# Designing a minibinder against a DUF35 scaffold protein

The target is a DUF35 domain-containing scaffold protein from Methanocaldococcus jannaschii. The site combines an N-terminal helical region, where hydrophobic side chains lie among lysines and arginines, with a set of strands and their neighbouring loops.

Target sequence: MGIKYLLRDKMVVRSWRHIKERYCLIGVRCKNCGTVYFPSREICPKCRRKTEFEEIKLSGKGKVYTYSVVHVAPKDFEKQAPYVIAIIELEEGARITGQIVDCKPEDVYIGMQVEAVFRRIKEDGDDGVITYGYKFKPIEN

Starting binder, 70 residues in four helices: SMTFTEAIRELRQLARETSDREQREMFRGMARMLRSMRDRGISDDYLPDALDYLVDIYPDTLQRYLEENQ

Computed backbone of the complex, before any changes:
């Protein structure tokens, strides 16, 4: 069972999970160990079992946990390359994926302080549909 | 189960085997992010969670790859 199979399985689960939680920074805290996660889940990875969770509003402030610079973008993002996609560790401990914006890609580093901002993700022109979502920008001194 | 080291190796191999530049860069990026996690001492038990985040980063490119490489 190789990485391709695991990625395929995760893509199926991803589709269901993201539909539920796309527009809010509401995570969950495990009532057994206190660990905060985003998005919601039934099994606490740290406790390795089903636990009870409580909802928690996430601050959107955190630091770059790891990142990758995307040099060859999908068609819808061609004008944005190169750009940075990162995993952000929020103040609450939860990790979340997002694009780093408002800085040069070469200025991004592990541990860089960032905060969530809501930005226009897609503009369909005459179709009139504007999609918004969160991205992350550096926190200045 | 799969370790970070095994996953990184396989992702690098997929990058070498993939002619499409967008898909190749995706696999390289995934490998770099997993390497960063391993270098920070993250347990292999976290790999399933790490993969959840990786598929969020490249959803359209990964979907296309998986469809083309049944």
């Amino acid at each position: 069972m190789g990485i391709k199979y695991l990625l395929r399985d995760k893509m199926v689960v991803r589709s269901w999970r993201h539909i539920k939680e796309r527009y809010c920074l509401i995570g969950v805290r495990c009532k057994n160990c206190g660990t905060v996660y985003f998005p919601s889940r039934e099994i606490c990875p740290k406790c390795r079992r089903k636990t009870e969770f409580e909802e928690i509003k996430l601050s959107g402030k955190g630091k770059v946990y790891t990142y990758s610079v995307v040099h060859v973008a999908p068609k819808d993002f061609e004008k944005q390359a190169p750009y940075v996609i990162a995993i952000i560790e929020l103040e609450e401990g939860a990790r979340i994926t997002g694009q780093i914006v408002d800085c040069k890609p070469e200025d991004v580093y592990i541990g860089m302080q960032v905060e969530a901002v809501f930005r226009r993700i897609k503009e369909d022109g005459d179709d009139g549909v504007i999609t918004y979502g969160y991205k992350f920008k550096p926190i200045e001194n | 189960s799969m370790t970070f080291t095994e996953a990184i190796r396989e992702l690098r191999q997929l990058a070498r085997e993939t002619s499409d530049r967008e898909q190749r860069e995706m696999f390289r990026g995934m490998a770099r992010m997993l390497r960063s996690m391993r270098d920070r001492g993250i347990s292999d038990d976290y790999l399933p969670d790490a993969l959840d985040y990786l598929v969020d980063i490249y959803p359209d490119t990964l979907q296309r790859y998986l469809e083309e490489n049944q």

All structures and binding effects described here are inferred by computation, and none is measured.

Initially, binder helices 1 and 4 meet the N-terminal region around target I3, L7 and M11. Helix 2 follows the strand carrying target Y65 and S68, while helix 3 spans target K10, R14, I87 and R95. Below, target residues are always marked as such, and all others belong to the binder. Each mutant is made from, and compared with, the template, meaning the best design so far.

## The N-terminal helix and the strand surface

The mutant M2L, R40V, Y46E is predicted to be tolerated, leaving the template unchanged. In the opening loop, L2 keeps target I3 and L6 but lets go of target G2. V40 on helix 2 still meets target Y65, while E46 on helix 3 loses the tyrosine's hydrogen bond to target R95. That bond may be dispensable, or offset by a new salt bridge from D56 to target R22.

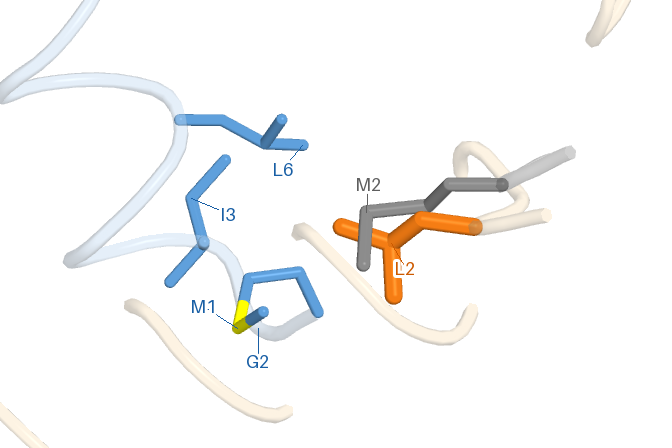
M2L beside target G2, I3 and L6, with the old side chain gray, the new one orange and target residues blue. Throughout, dashed lines are the polar contacts of just the one model drawn; the text follows the consensus of the predictions, so the two can differ.

E10L, Q63L, Y65F and L66V together make a far poorer predicted binder. In the template, E10 on helix 1 hydrogen-bonds to the backbone of target I3, and the other three, on helix 4, cover target K4, R8 and M11. The mutant cannot be placed reliably. Losing a carboxylate suited to the exposed amides at a helix's start is one possible cause.

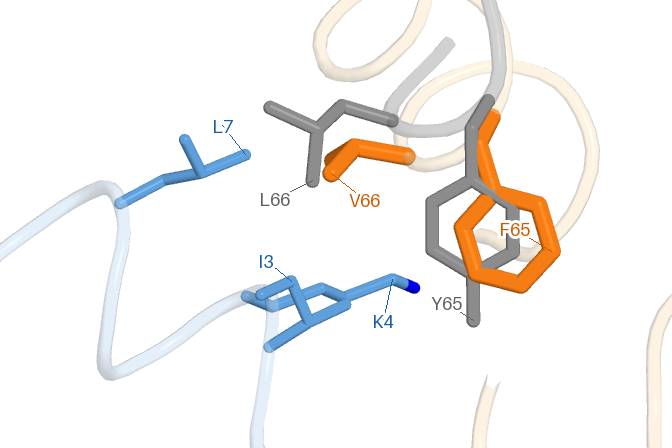
L66V and Y65F near target I3, K4 and L7, with the old binder overlaid on the new pose.

With E25R, S36Q and I57Q, the prediction stays about level, and the template stands. The binder shifts, with R25 still against target V72. Q36 trades a hydrogen bond to target T66 for one to the backbone of target V69, and Q57 leaves target T97 to bond with target Y83. These exchanges appear to balance.

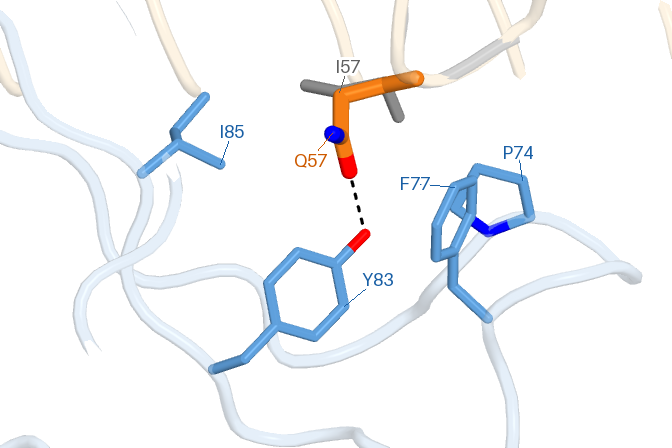
I57Q among target F77, Y83 and I85, with the old binder overlaid on the new pose.

The combination E22V, T61L, L62V, Y65D comes out behind in the prediction. V22 keeps its contacts along the target V72–P74 loop, and L61 settles against target P74. Further along helix 4, however, the shorter V62 no longer reaches target L7, and D65 only grazes target K4. Thinner coverage of the target helix plausibly outweighs the gain.

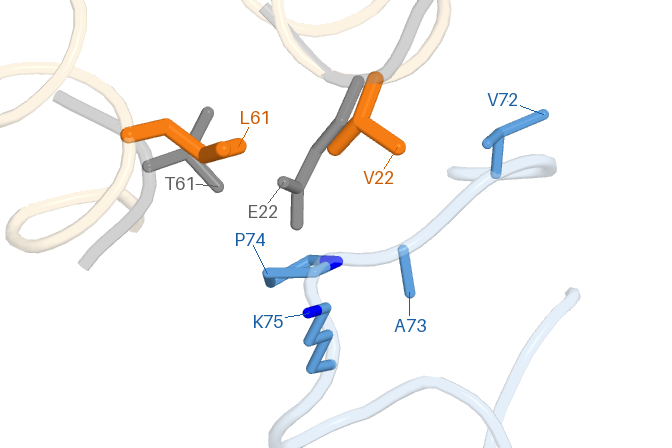
E22V and T61L beside target V72, A73 and P74.

## Helix 3 and the end of helix 2

R21P, P48D, D49L and Y58F are predicted to be slightly advantageous, and this mutant becomes the template. In a shifted pose, D48 forms a salt bridge with target K10. L49 gives up the bridge to target R41, lying against target I87 and R95 and bonding through its backbone to target T97. P21 leaves target V72, and loop residue F58 swaps a hydrogen bond to target S68 for contact with target P74. So much trading may explain why the gain is small.

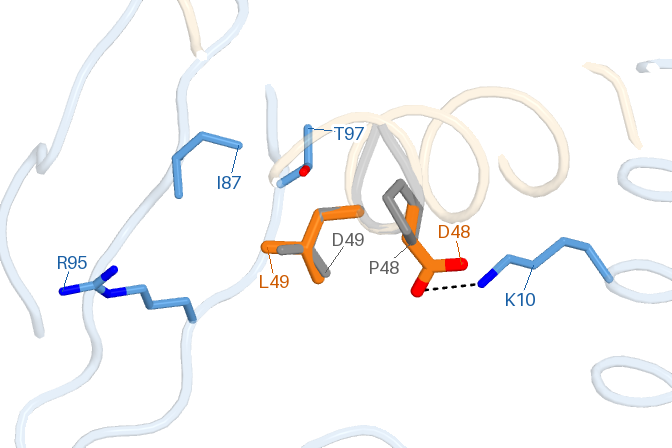
D49L and P48D with target K10, I87, R95 and T97, the old binder overlaid on the new pose.

G29A, R40N and Q63E leave the modelled interaction much the same and are not kept. The new methyl of A29 reaches target P74, while E63 nearly loses target M11. R40 now rests along target Y67 and S68, and the shorter N40 preserves a hydrogen bond there, to the backbone of target Y67.

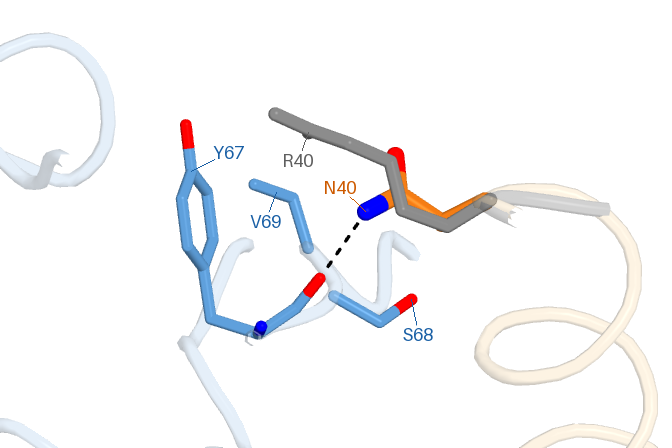
R40N beside target Y67, S68 and V69.

When R40N and Q63E come with Y46D instead, the modelled interaction gets weaker. D46 makes a salt bridge with target R95 but loses the ring contact and hydrogen bond with target Y65, and S36 loses hydrogen bonds to the strand. Comparison with the previous mutant points toward Y46D, although G29A is also absent.

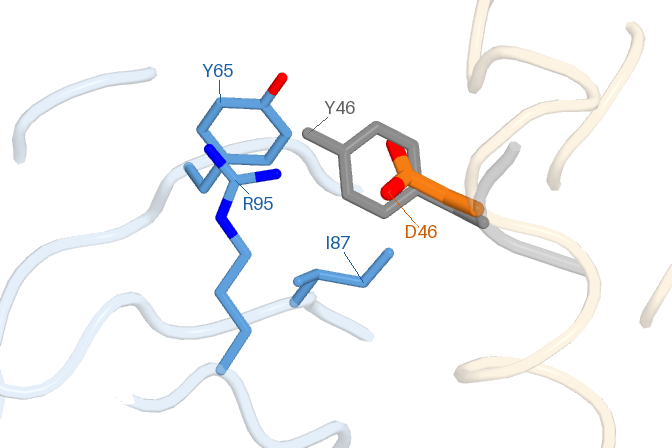
Y46D among target Y65, I87 and R95.

The helix 2 set E25A, R35E, S36D, R40N is predicted to be damaging. Positions 25 and 35 have little or no contact before or after, and N40 bonds to target S68. D36 keeps its backbone bond but loses the serine's hydrogen bonds to target S68 and V69. Aspartate cannot donate as a hydroxyl does, which may contribute.

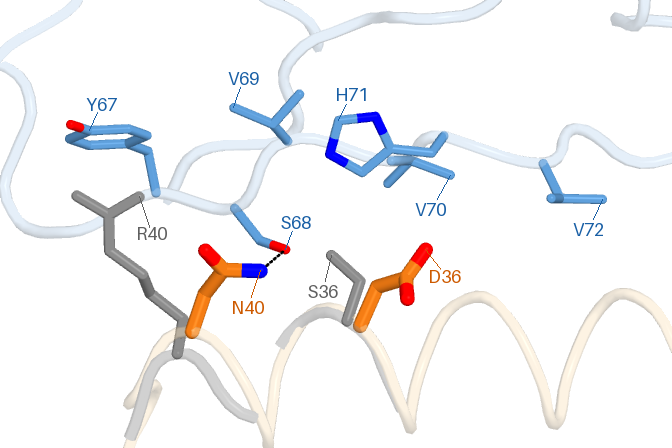
S36D and R40N along target Y67, S68, V69 and V70.

R32M, M37W and L62W come out far behind in the prediction. M32 loses a hydrogen bond to the backbone of target V72. Both tryptophans add contacts: W37 spreads from target I85 across the strands, and W62 bonds to the backbone of target L7. Yet the binder moves and S36 loses strand hydrogen bonds, suggesting that the extra bulk disturbs the wider fit.

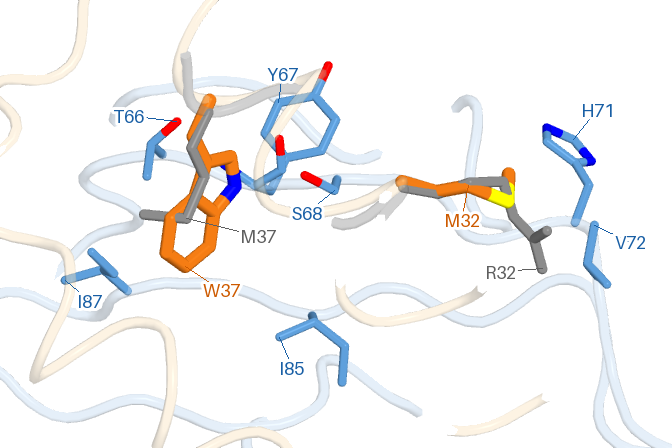
M37W and R32M near target Y67, S68, V72 and I85, with the old binder overlaid on the new pose.

The mutant R40D, Y53L, Y65W is about even in the prediction and is not adopted. D40 finds hydrogen bonds at target S68 and V69, and W65 stays against target K4. On helix 3, L53 retains target I85 and T97 while losing target G98, so leucine seems able to do most of the ring's work.

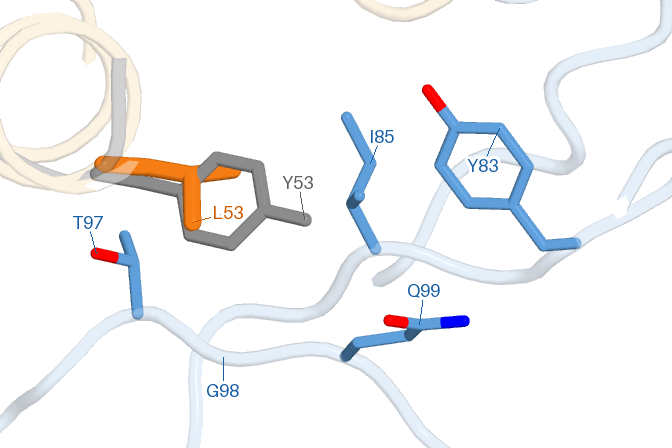
Y53L beside target I85, T97 and G98.

## The basic patch and the interface rim

L54M, I57Q and Q63M give a better predicted binder, which becomes the template. Position 54 on helix 3 has no lasting target contact either way. Q57 leaves target F77 and only brushes target I121, while M63 lies against target M11 as the glutamine did. Methionine may suit that nonpolar neighbour, and M33 moves from target Y83 to target I85, but the contacts do not clearly explain the gain.

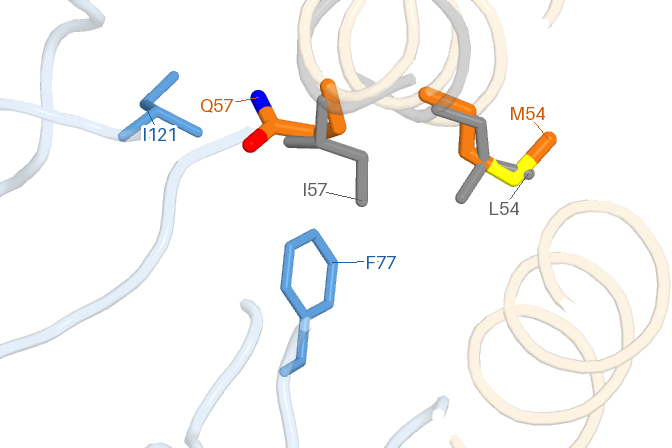
I57Q and L54M with target F77 and I121.

D48Y, L49H and N69E are predicted to be severely damaging. The template's D48 pairs with target K10, L49 covers target I87 and R95, and the backbone of N69, in the tail, bonds to target R8. No dependable arrangement emerges for the mutant. Removing an acid and a hydrophobic side chain together from helix 3 is a plausible cause.

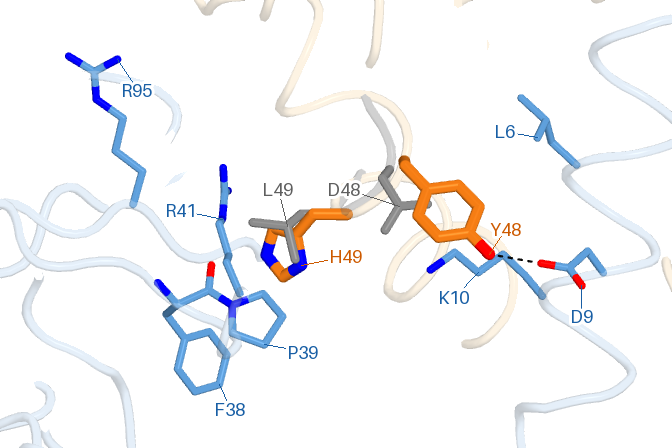
L49H and D48Y near target K10, R41 and R95, with the old binder overlaid on the new pose.

With M37V, R40W and D56E, the modelled interaction gets much weaker. These mutations alter the M37 contact with target I85, the R40 hydrogen bond to the backbone of target Y67, and the D56 salt bridge to target R14. Glutamate preserves the charge but changes its reach. The mutant's placement is too uncertain to show which change matters.

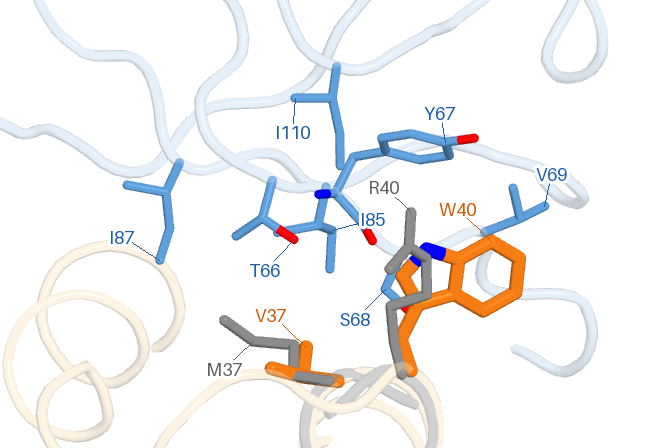
R40W and M37V near target Y67, S68 and I85.

L49D, Q57P, F58Y and M63Q make a poorer predicted binder. D49 regains its bridge to target R41 at the expense of the leucine's strand contacts. P57 reaches target I85 and T97, but Y58 leaves target F77 and Q63 scarcely meets target M11. The binder shifts and S36 loses its bonds to target S68, so the cost may be spread widely.

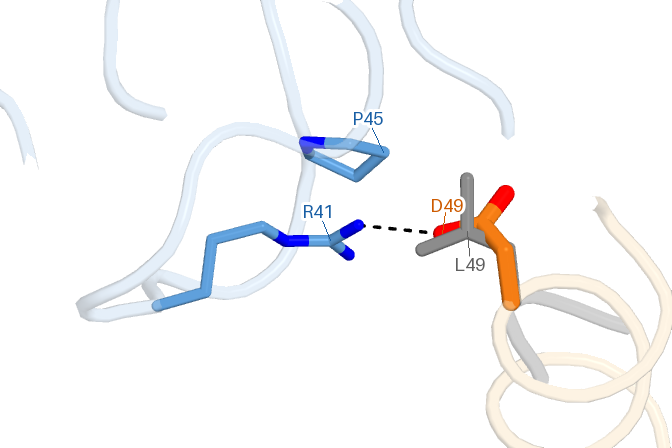
L49D beside target R41 and P45, with the old binder overlaid on the new pose.

The set A7F, R32I, R40M falls behind in the prediction. On helix 1, F7 extends over target I3, L6 and L7, and on helix 2, I32 adds target P74. However, M40 cannot keep the hydrogen bond to target Y67, and E10 loses its bond to the backbone of target I3. The added nonpolar contact apparently fails to repay these losses.

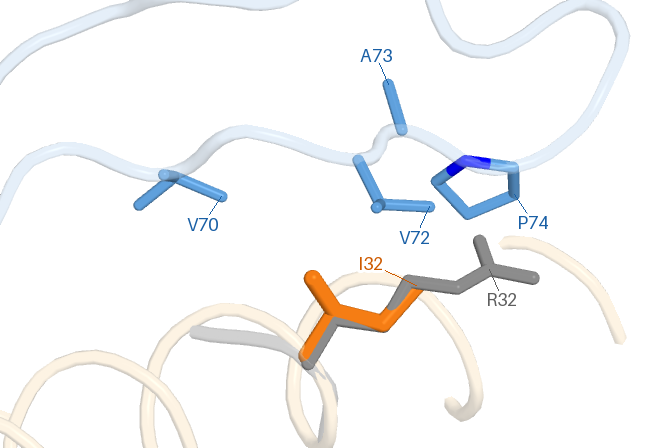
R32I beside target V72 and P74.

## The strands around target I87 and T97

Y46L, F58Y and M63E are predicted to be tolerated, and the template stays. L46 keeps target Y65 and I87 without the hydrogen bond to target R95, again suggesting that this bond matters little. Y58 loses target F77 and E63 largely withdraws from target M11, at no evident net cost.

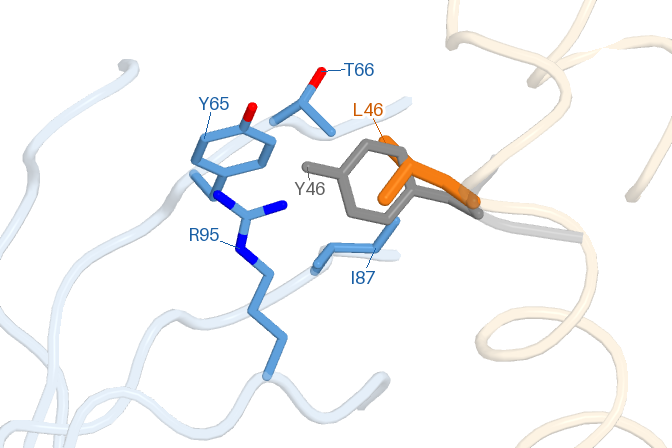
Y46L among target Y65, I87 and R95.

R35E, Y53L and D60P come out far ahead in the prediction and are carried forward. The binder shifts: L53 leaves the tyrosine's place by target I85 and G98 for target I87, R95 and I96, with a backbone hydrogen bond to target T97. E25 gains a bond to the backbone of target H71, while S36 releases target S68 and V69. E35 remains away from the target, and P60 only skims target D124. Proline might stiffen the start of helix 4, but no mutation is isolated, and Y53L was earlier part of a neutral set.

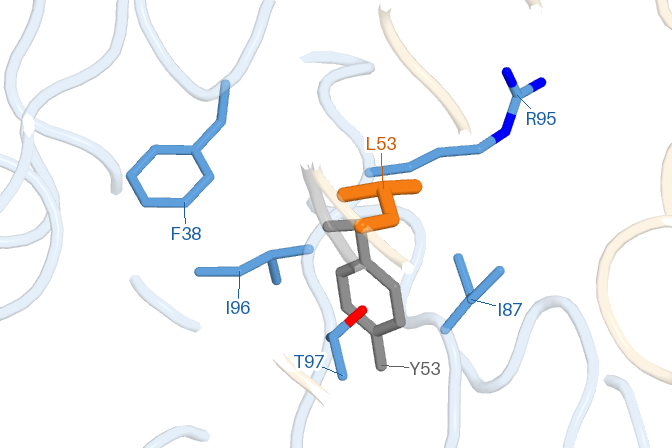
Y53L with target I87, R95, I96 and T97, the old binder overlaid on the new pose.

E10Q, L53Y and F58Y yield a far poorer predicted binder. Q10 keeps the hydrogen bond to the backbone of target I3 but not that to target G2. Y53 returns to target I85, T97 and G98, and Y58 leaves target P74 and Y83. As the binder moves, E25 loses its hold on target H71 and V72, and E22 approaches the like charges of target E123 and D126. This fits a role for L53 in the template's pose, though the other mutations may share responsibility.

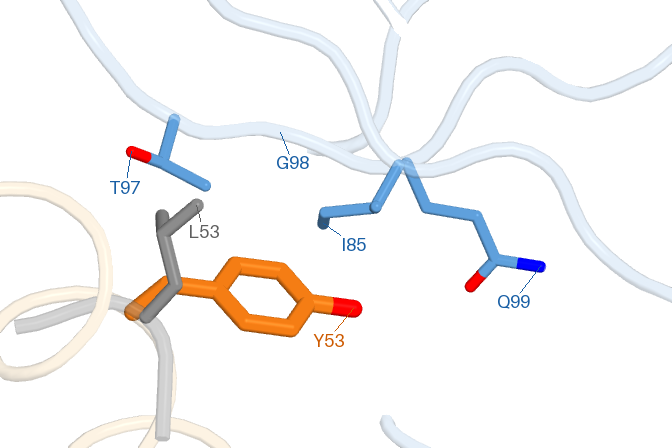
L53Y beside target I85, T97 and G98, with the old binder overlaid on the new pose.

## The whole interface

The best design carries R21P, R35E, P48D, D49L, Y53L, L54M, I57Q, Y58F, D60P and Q63M. It is a far better predicted binder than the start, and its interface is modelled with confidence.

Final sequence: SMTFTEAIRELRQLARETSDPEQREMFRGMARMLESMRDRGISDDYLDLALDLMVDQFPPTLMRYLEENQ

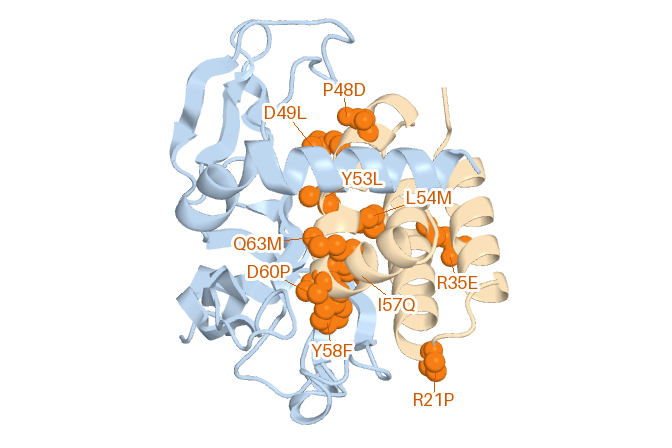
The final complex, with the target pale blue, the binder pale orange and side chains that differ from the start as orange spheres.

Along the target's N-terminal helix, the predictions favor nonpolar coverage of target I3, L6, L7 and M11, supplied by M2, L11, L51, V55, L62, M63 and L66, with E10 accepting backbone hydrogen bonds at the helix's start. At the basic patch they favor acids: D48 and D52 for target K10 and R41, D56 for target R14, and D45 for target R48. Among these, L49 ends up against target Y37 and R41.

On the strands, the predictions favor medium-sized hydrophobic side chains, M33, M37 and L53, around target I87, edged by hydrogen bonds from R32, S36 and R40. E25 and F58 hold the adjoining loop. Positions 40, 46, 58 and 63 accept some substitutions in earlier templates.

The predictions argue against replacing E10 or D48, making M37 or L62 larger or smaller, and putting aspartate at 36, 46, 49 or 65. Each warning comes from combined mutations, and because the binder repeatedly shifts, a new local contact needs weighing against what is lost elsewhere.